The target was a GreA/GreB family elongation factor from Cytophagales, possibly a single domain of it.

Target sequence: MMTTGQKRIVTLEDYNRLMQLIEPLRVKREMPLHVEHLLARLGNAELVDQQEVGKNIITMNTKMLLKNLSNGREAQITLAYPKEANHLNSRISIFSDIGVSLLGSKRGEVVTWQTPVGQGQFCVEEVLYQPEAAKEFQL

Starting nanobody, numbered sequentially along the chain: QVQLVESGGGLVQAEGSLRLSCLVSGDIPSAYIIGWYRQAPGKQREFVARILAFGKINYADSVRGRFTISKDNSKKTLYLQMGSLQPEDTAVYYCRLINNGDYWGQGTQVTVSS

Folding the sequences together gives this model.
């Protein structure tokens, strides 16, 4: 049963690609905890067509501005598939606590995850680039 | 490439039943989403039912409890069992498969008379 605060919006296309990545891990019983959390969130997600997704939703390959609510610092990041992740250019893997927390959230939403010094709180301040809004459906 | 061919449409009385089939051929991937959409005259195409990549099923609220989607992988066929049909179910029904591409069938007409 989904709670009001856990509904996530995921495109059908992202869902299919993510499930293809998760399946080998599930079959081999090699799923890290954050991947198990991703699978659960995908199972409860509201699925939408990529041509109809709202432009303020964090989809795969979306670039966004995050604001750390404890210190006001901002960072630009891109949510990326694992093989395309690169910390040097702020491409954060979906296979991470941060990545799982961001997928399917909305501009203005506060997202939380665990950090070494406690629970972090970040606001999705802006969506800077969403492939679907730019009509770039083949990523 | 993937091809989709729908069949099983026709004229049926209200409260009746009908079973649609969609034969899938070509280079079928290991993971895909497959489902049914419909378009009534003068209306936008709308979602009816789908089977997600690992078997989870979604239904539109308007058909939940009346329609059942299933597939037979050995026959490469998707089915839509439609029960308790009403005139509002009259539409062209389309099969759709999503993988790296987005494929549609040509549709099959369902007409429900009162």
């Amino acid at each position: 049963m989904m709670t009001t605060g856990q509904k996530r919006i995921v495109t059908l296309e992202d869902y299919n690609r993510l499930m293809q990545l998760i399946e080998p891990l599930r079959v081999k019983r090699e799923m890290p905890l954050h991947v198990e959390h991703l699978l659960a969130r995908l199972g409860n997600a509201e699925l939408v067509d990529q041509q109809e997704v709202g432009k303020n939703i964090i989809t795969m390959n979306t670039k966004m501005l995050l604001k750390n609510l404890s210190n006001g610092r901002e960072a630009q990041i891109t949510l990326a598939y694992p093989k395309e992740a690169n910390h040097l250019n702020s491409r954060i893997s979906i296979f991470s606590d941060i990545g799982v927390s961001l997928l399917g959230s909305k501009r203005g939403e506060v997202v939380t995850w665990q950090t070494p010094v406690g629970q972090g709180q970040f606001c999705v301040e802006e969506v800077l680039y969403q492939p679907e809004a730019a009509k770039e459906f083949q990523l | 490439q993937v091809q989709l061919v729908e069949s099983g449409g026709g004229l049926v009385q209200a409260e009746g039943s009908l079973r649609l089939s969609c034969l899938v051929s070509g280079d079928i991937p290991s993971a895909y989403i497959i489902g049914w959409y419909r378009q009534a005259p003068g209306k936008q195409r709308e979602f009816v039912a789908r089977i997600l990549a690992f078997g989870k099923i979604n239904y539109a609220d308007s058909v939940r409890g009346r329609f059942t989607i299933s597939k037979d992988n050995s026959k490469k066929t998707l089915y839509l069992q439609m029960g308790s049909l009403q005139p509002e179910d009259t539409a062209v029904y389309y099969c759709r498969l999503i993988n790296n591409g987005d494929y549609w069938g040509q549709g099959t007409q369902v007409t429900v008379s009162s």

All structures and effects on binding below were computed, not measured.

## Trial 1: Positions 52 and 98

Substituting L to R at position 52 and I to A at position 98 rendered the binder far less sticky in the prediction. Binder L52 had packed against target Y15 and L47, and binder I98 against target L12 and E13. The variant could not be placed reliably. Adding charge at one hydrophobic contact while shrinking another may have removed too much packing.

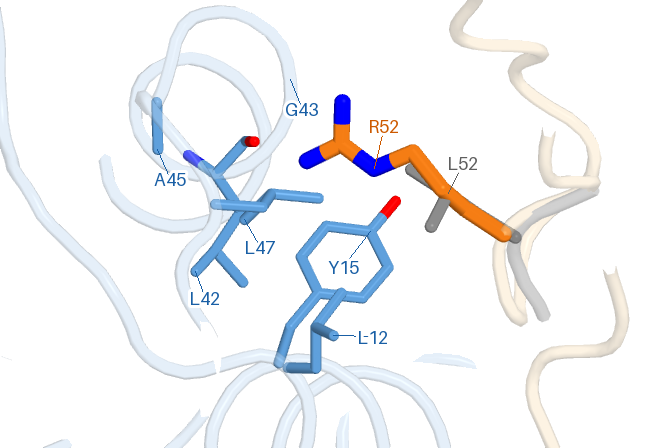
L to R at position 52, overlaid on the earlier pose near target Y15 and L47, with the old side chain gray, the new one orange and target residues blue. Here and below, any dashes link polar atoms that lie close in one sampled model; the text counts only contacts that most of the models share.

## Trial 2: Position 54

F to E at position 54 severely compromised predicted affinity. The CDR2 ring had rested on target M19 and E23, and no dependable pose remained without it. Glutamate probably covered the methionine poorly and repelled E23.

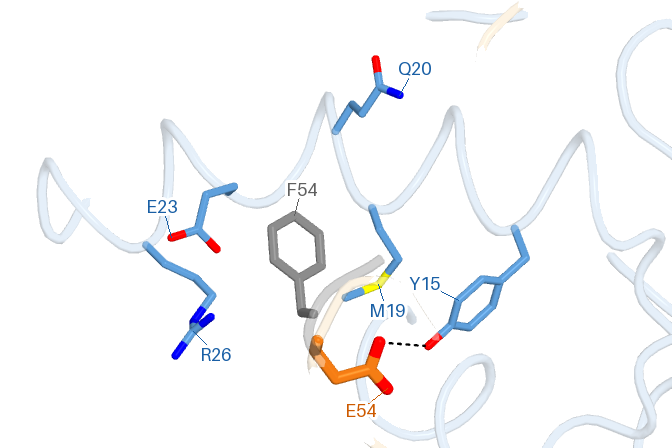
F to E at position 54, near target M19, E23 and R26.

## Trial 3: Position 30

For S to N at position 30, the bottom line was essentially unchanged predicted binding. Neither side chain at this CDR1 position touched the target consistently, which fit the neutral result. The starting design remained the current lead.

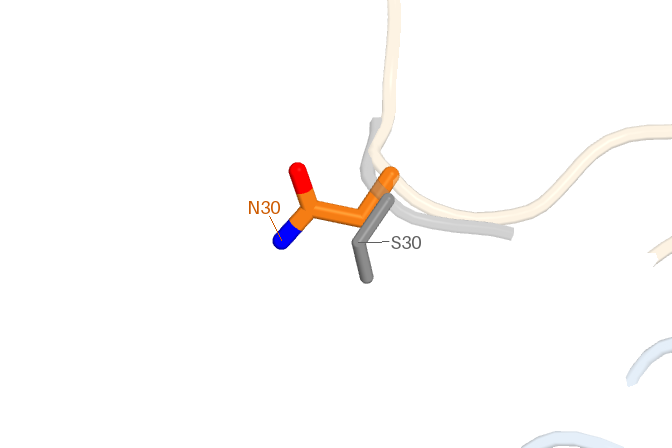
S to N at position 30, with no target residue close enough to draw.

## Trial 4: Positions 50 and 98

With R to W at position 50 and I to H at position 98, computed affinity came out far behind the current lead. Both original side chains had packed on target L12, and the variant's placement was uncertain. Two rigid rings may have fitted poorly around that leucine.

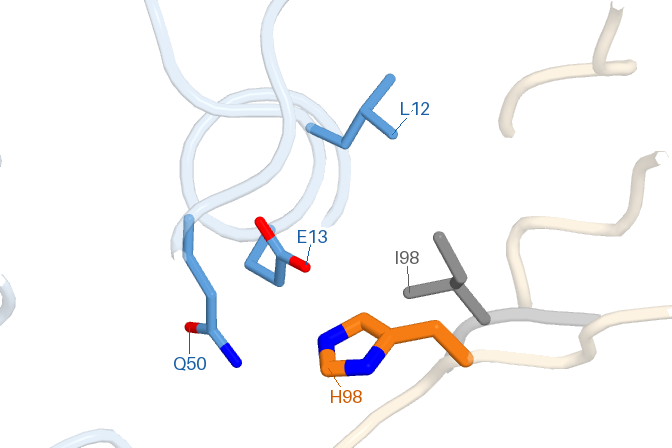
I to H at position 98, near target L12, E13 and Q50.

## Trial 5: Position 52

L to V at position 52 gave a binder predicted to be on par with the current lead. Valine kept target Y15 but no longer reached L47, and binder F54 lost target E23. In apparent compensation, binder I33 and A53 gained packing on target Y15, and A53 also on M19. The substitution was not kept.

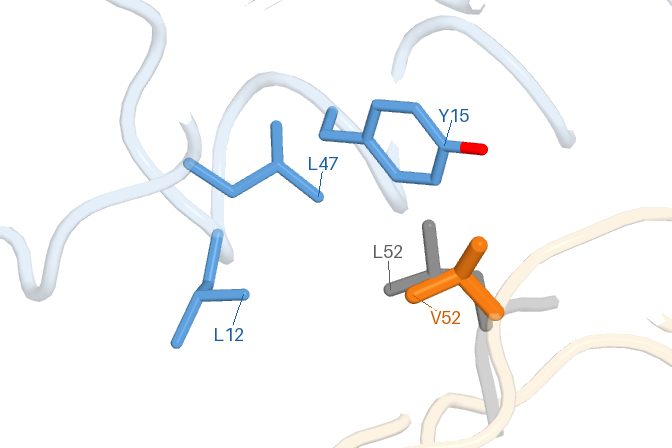
L to V at position 52, near target L12, Y15 and L47.

## Trial 6: Positions 32 and 98 to 100

Together, Y to L at position 32, I to N at 98, N to S at 99 and N to L at 100 made the modelled binder much less sticky. Binder Y32 and N99 had only grazed target N16, and binder N100 had no stable contact. Losing I98's hydrophobic packing was therefore a plausible cause, though it was not isolated and no reliable pose emerged.

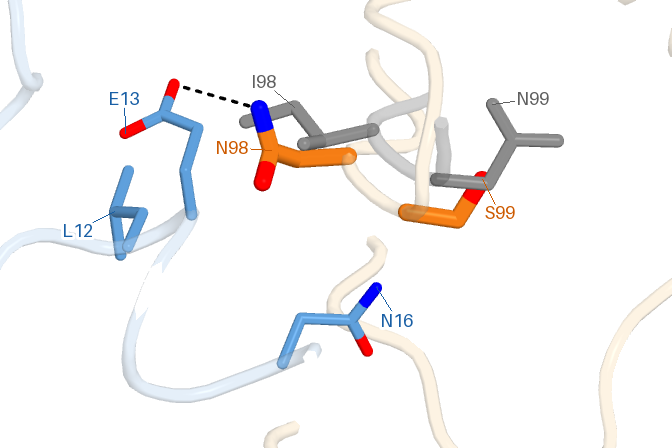
I to N at position 98 and N to S at 99, near target L12, E13 and N16.

## Trial 7: Positions 50 and 58

R to V at position 50 with N to D at position 58 sharply reduced predicted affinity, leaving the pose unresolved. Binder R50 had lain against target L12, while binder N58 had brushed target L47. Valine may have lacked the reach of arginine's long aliphatic stem, and a carboxylate may have suited the leucine surface poorly.

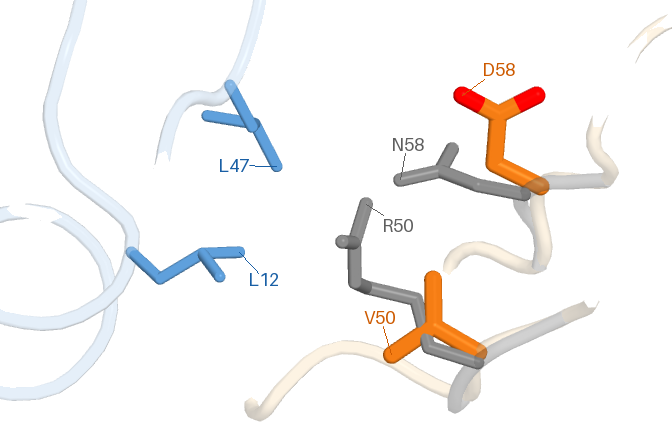
R to V at position 50 and N to D at 58, overlaid on the earlier pose near target L12 and L47.

## Trial 8: Positions 54 and 98

The verdict on F to W at position 54 with I to V at position 98 was poorer predicted binding. The pair enlarged the ring that had met target M19 and E23 and shortened the side chain that had met L12 and E13. The variant had no trustworthy pose, and neither substitution could be blamed alone.

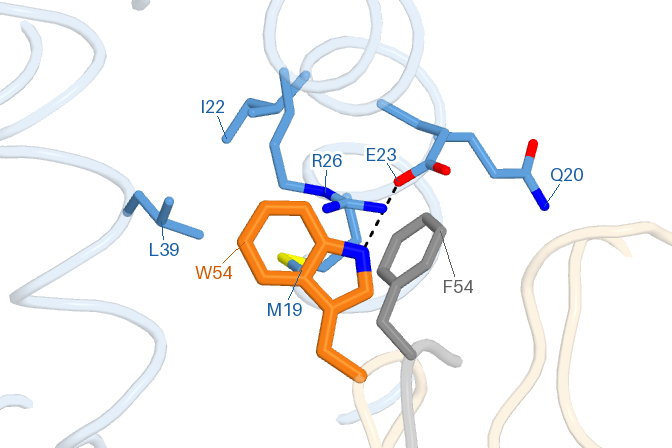
F to W at position 54, near target M19, E23, R26 and L39.

## Trial 9: Positions 32 and 54

With Y to L at position 32 and F to A at position 54, predicted affinity trailed the current lead by far, and no clear pose formed. Binder Y32 had hardly touched target N16, so the likelier loss was the ring at 54. Alanine would offer little cover for target M19.

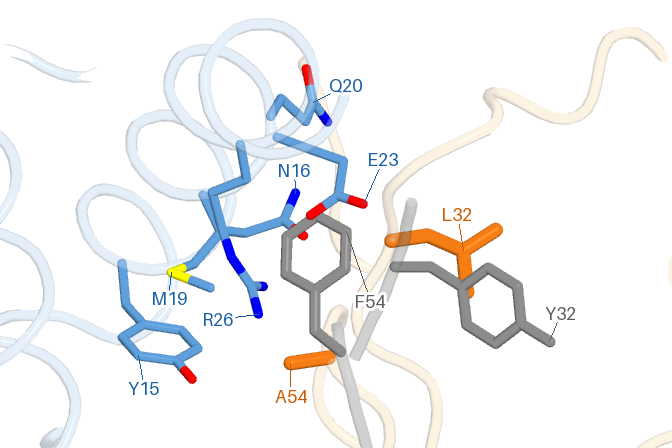
F to A at position 54 and Y to L at 32, near target N16, M19 and E23.

## Trial 10: Position 56

K to Y at position 56 was predicted to make a much poorer binder. The CDR2 lysine had hydrogen-bonded to the backbone of target G43, and the variant could not be positioned with certainty. A stiff tyrosine probably could not reproduce the geometry of that flexible, charged donor.

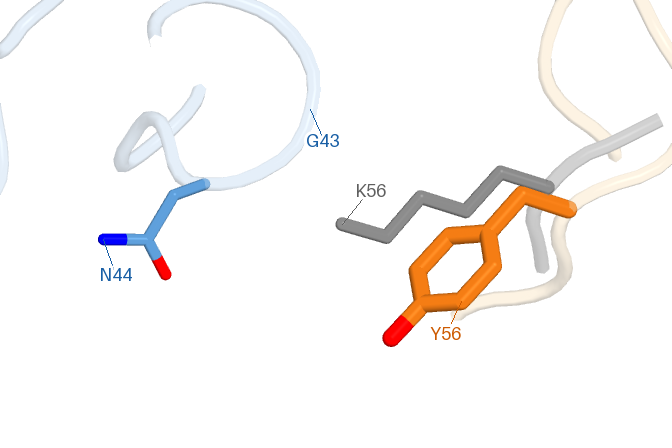
K to Y at position 56, near target G43 and N44.

## Trial 11: Position 32

Y to W at position 32 left the binder less sticky in the model, without a settled pose. The tyrosine's marginal contact with target N16 did not explain this. The larger ring may have disturbed CDR1.

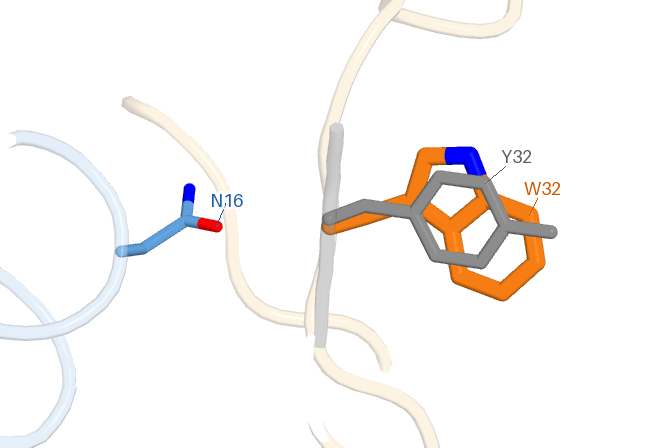
Y to W at position 32, near target N16.

## Trial 12: Position 50

R to H at position 50 lowered predicted affinity and left the placement in doubt. Arginine had packed on target L12, and this trial tested its replacement alone. Like tryptophan and valine earlier, histidine lacked the long, flexible, positively charged side chain that this site seemed to prefer.

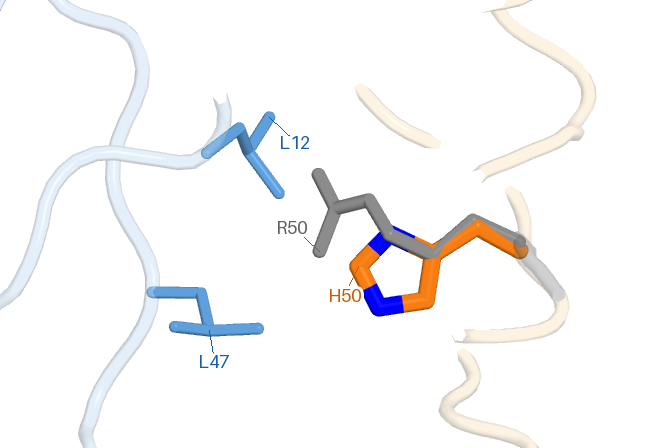
R to H at position 50, near target L12 and L47.

## Trial 13: Positions 29 and 58

For P to S at position 29 with N to Q at position 58, the upshot was greatly improved predicted binding. Position 29 still made no consistent contact, and binder Q58 only skimmed target A45 and L47. However, binder S30 gained backbone hydrogen bonds to target N16 and Q20 and took over packing on Q20 from binder A31. Removing proline may have let CDR1 resettle, though neither substitution was tested alone. Both entered the current lead.

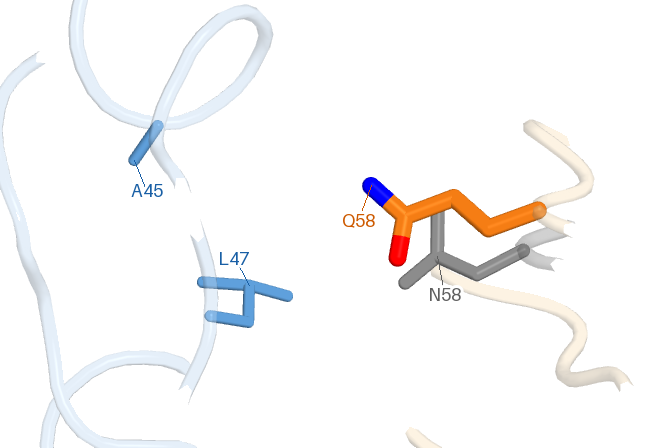
N to Q at position 58, near target A45 and L47.

## Trial 14: Positions 99 and 102

With N to S at position 99 and D to Y at position 102, computed affinity fell well behind the current lead. Binder S99 kept a backbone hydrogen bond to target N16 and added one to Q20. Binder Y102 packed on target E13, removing a close pairing of negative charges. Yet binder S30 lost its hold on target N16 and Q20, which may have outweighed these CDR3 gains.

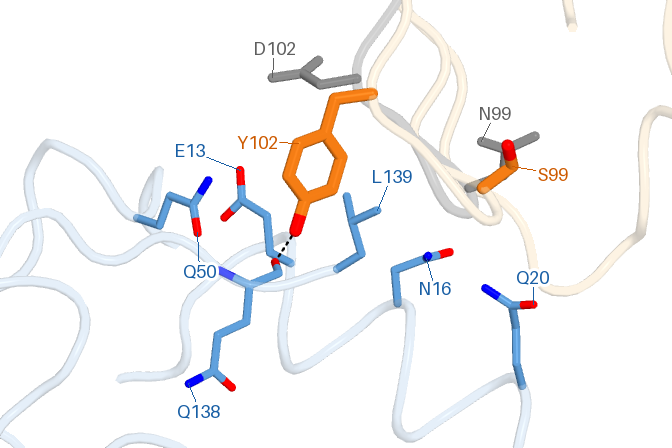
D to Y at position 102 and N to S at 99, near target E13, N16 and Q20.

## Trial 15: Position 31

A to V at position 31 was predicted to give a better binder than the current lead. Alanine had only grazed target N16, whereas valine packed on M19, Q20 and E23 and made a backbone hydrogen bond to Q20. Binder S29 and N99 also gained hydrogen bonds to target Q20. Binder S30 again lost its N16 and Q20 contacts, but here the new grip on the helix apparently more than replaced them. V31 was carried forward.

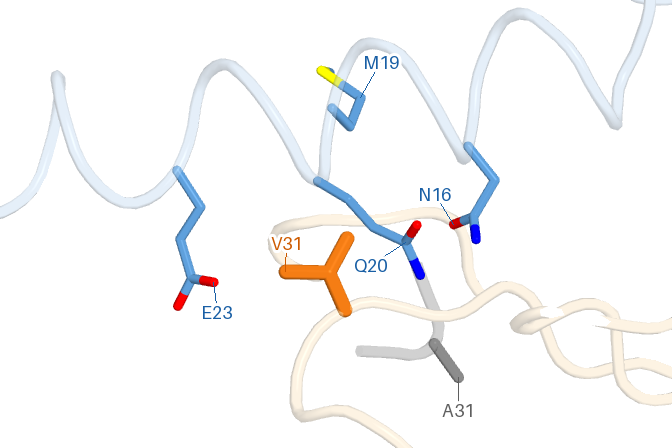
A to V at position 31, near target N16, M19, Q20 and E23.

## Trial 16: Positions 30, 32, 54 and 102

Combining S to P at position 30, Y to N at 32, F to W at 54 and D to N at 102 rendered the binder stickier in the prediction. Proline gave up serine's hydrogen bond to target E23, and position 32 stayed marginal. Binder W54 retained packing on target M19 and R26, reached L39 and hydrogen-bonded to E23. Binder N102 replaced a likely repulsion from target E13 with a hydrogen bond. Binder I98 and N99 gained contacts with target N16, while N99 lost its bond to Q20.

All four substitutions were kept, with none individually credited. Tryptophan's presence here suggested that the decline in trial 8 arose from V98 or the different background.

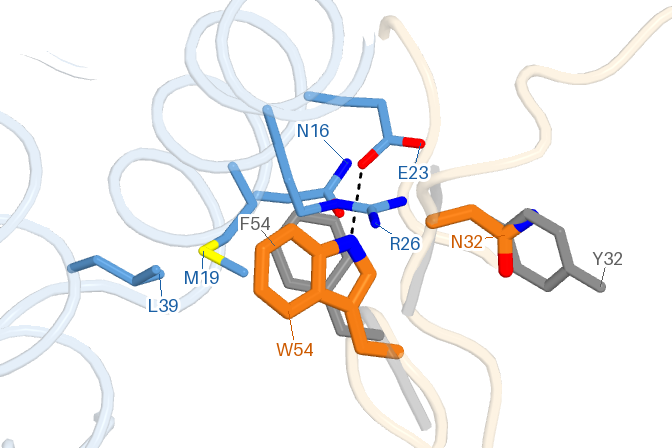
F to W at position 54 and Y to N at 32, near target N16, M19, E23, R26 and L39.

## What the target wanted

The best design carried S29, P30, V31, N32, W54, Q58 and N102, and was predicted to bind far better than the start, with a confidently modelled interface.

Final sequence: QVQLVESGGGLVQAEGSLRLSCLVSGDISPVNIIGWYRQAPGKQREFVARILAWGKIQYADSVRGRFTISKDNSKKTLYLQMGSLQPEDTAVYYCRLINNGNYWGQGTQVTVSS

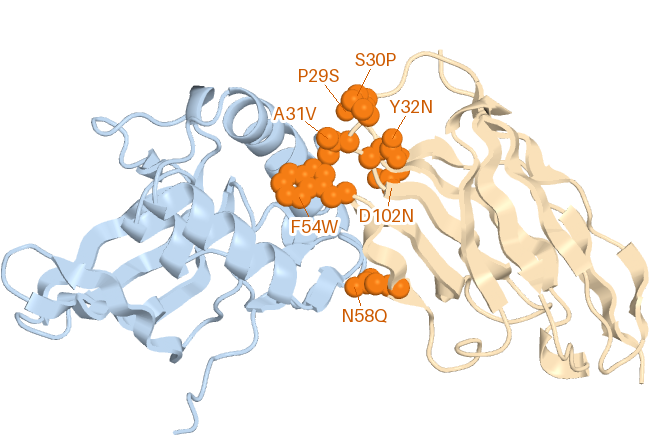
The final complex, with the target pale blue, the binder pale orange and side chains differing from the start shown as orange spheres.

The predictions favored hydrophobic cover over a largely helical surface. Binder I33, I98 and the long R50 covered target L12. Binder L52 met target Y15 and L47, with valine tolerated. Binder V31, A53 and a large aromatic at 54 surrounded target M19.

Polar contacts completed the interface. Binder K56 bonded to the target G43 backbone, and binder R96 formed salt bridges with target E13 and D49. Neutral N102 bonded to target E13, while the backbones of binder residues 31, 98 and 99 engaged target Q20 or N16.

The predictions argued against an acid at 54, histidine at 50, tyrosine at 56 and tryptophan at 32. They also disfavored charge at 52, alanine at 54 and every replacement tried for I98, although those were tested only alongside other substitutions.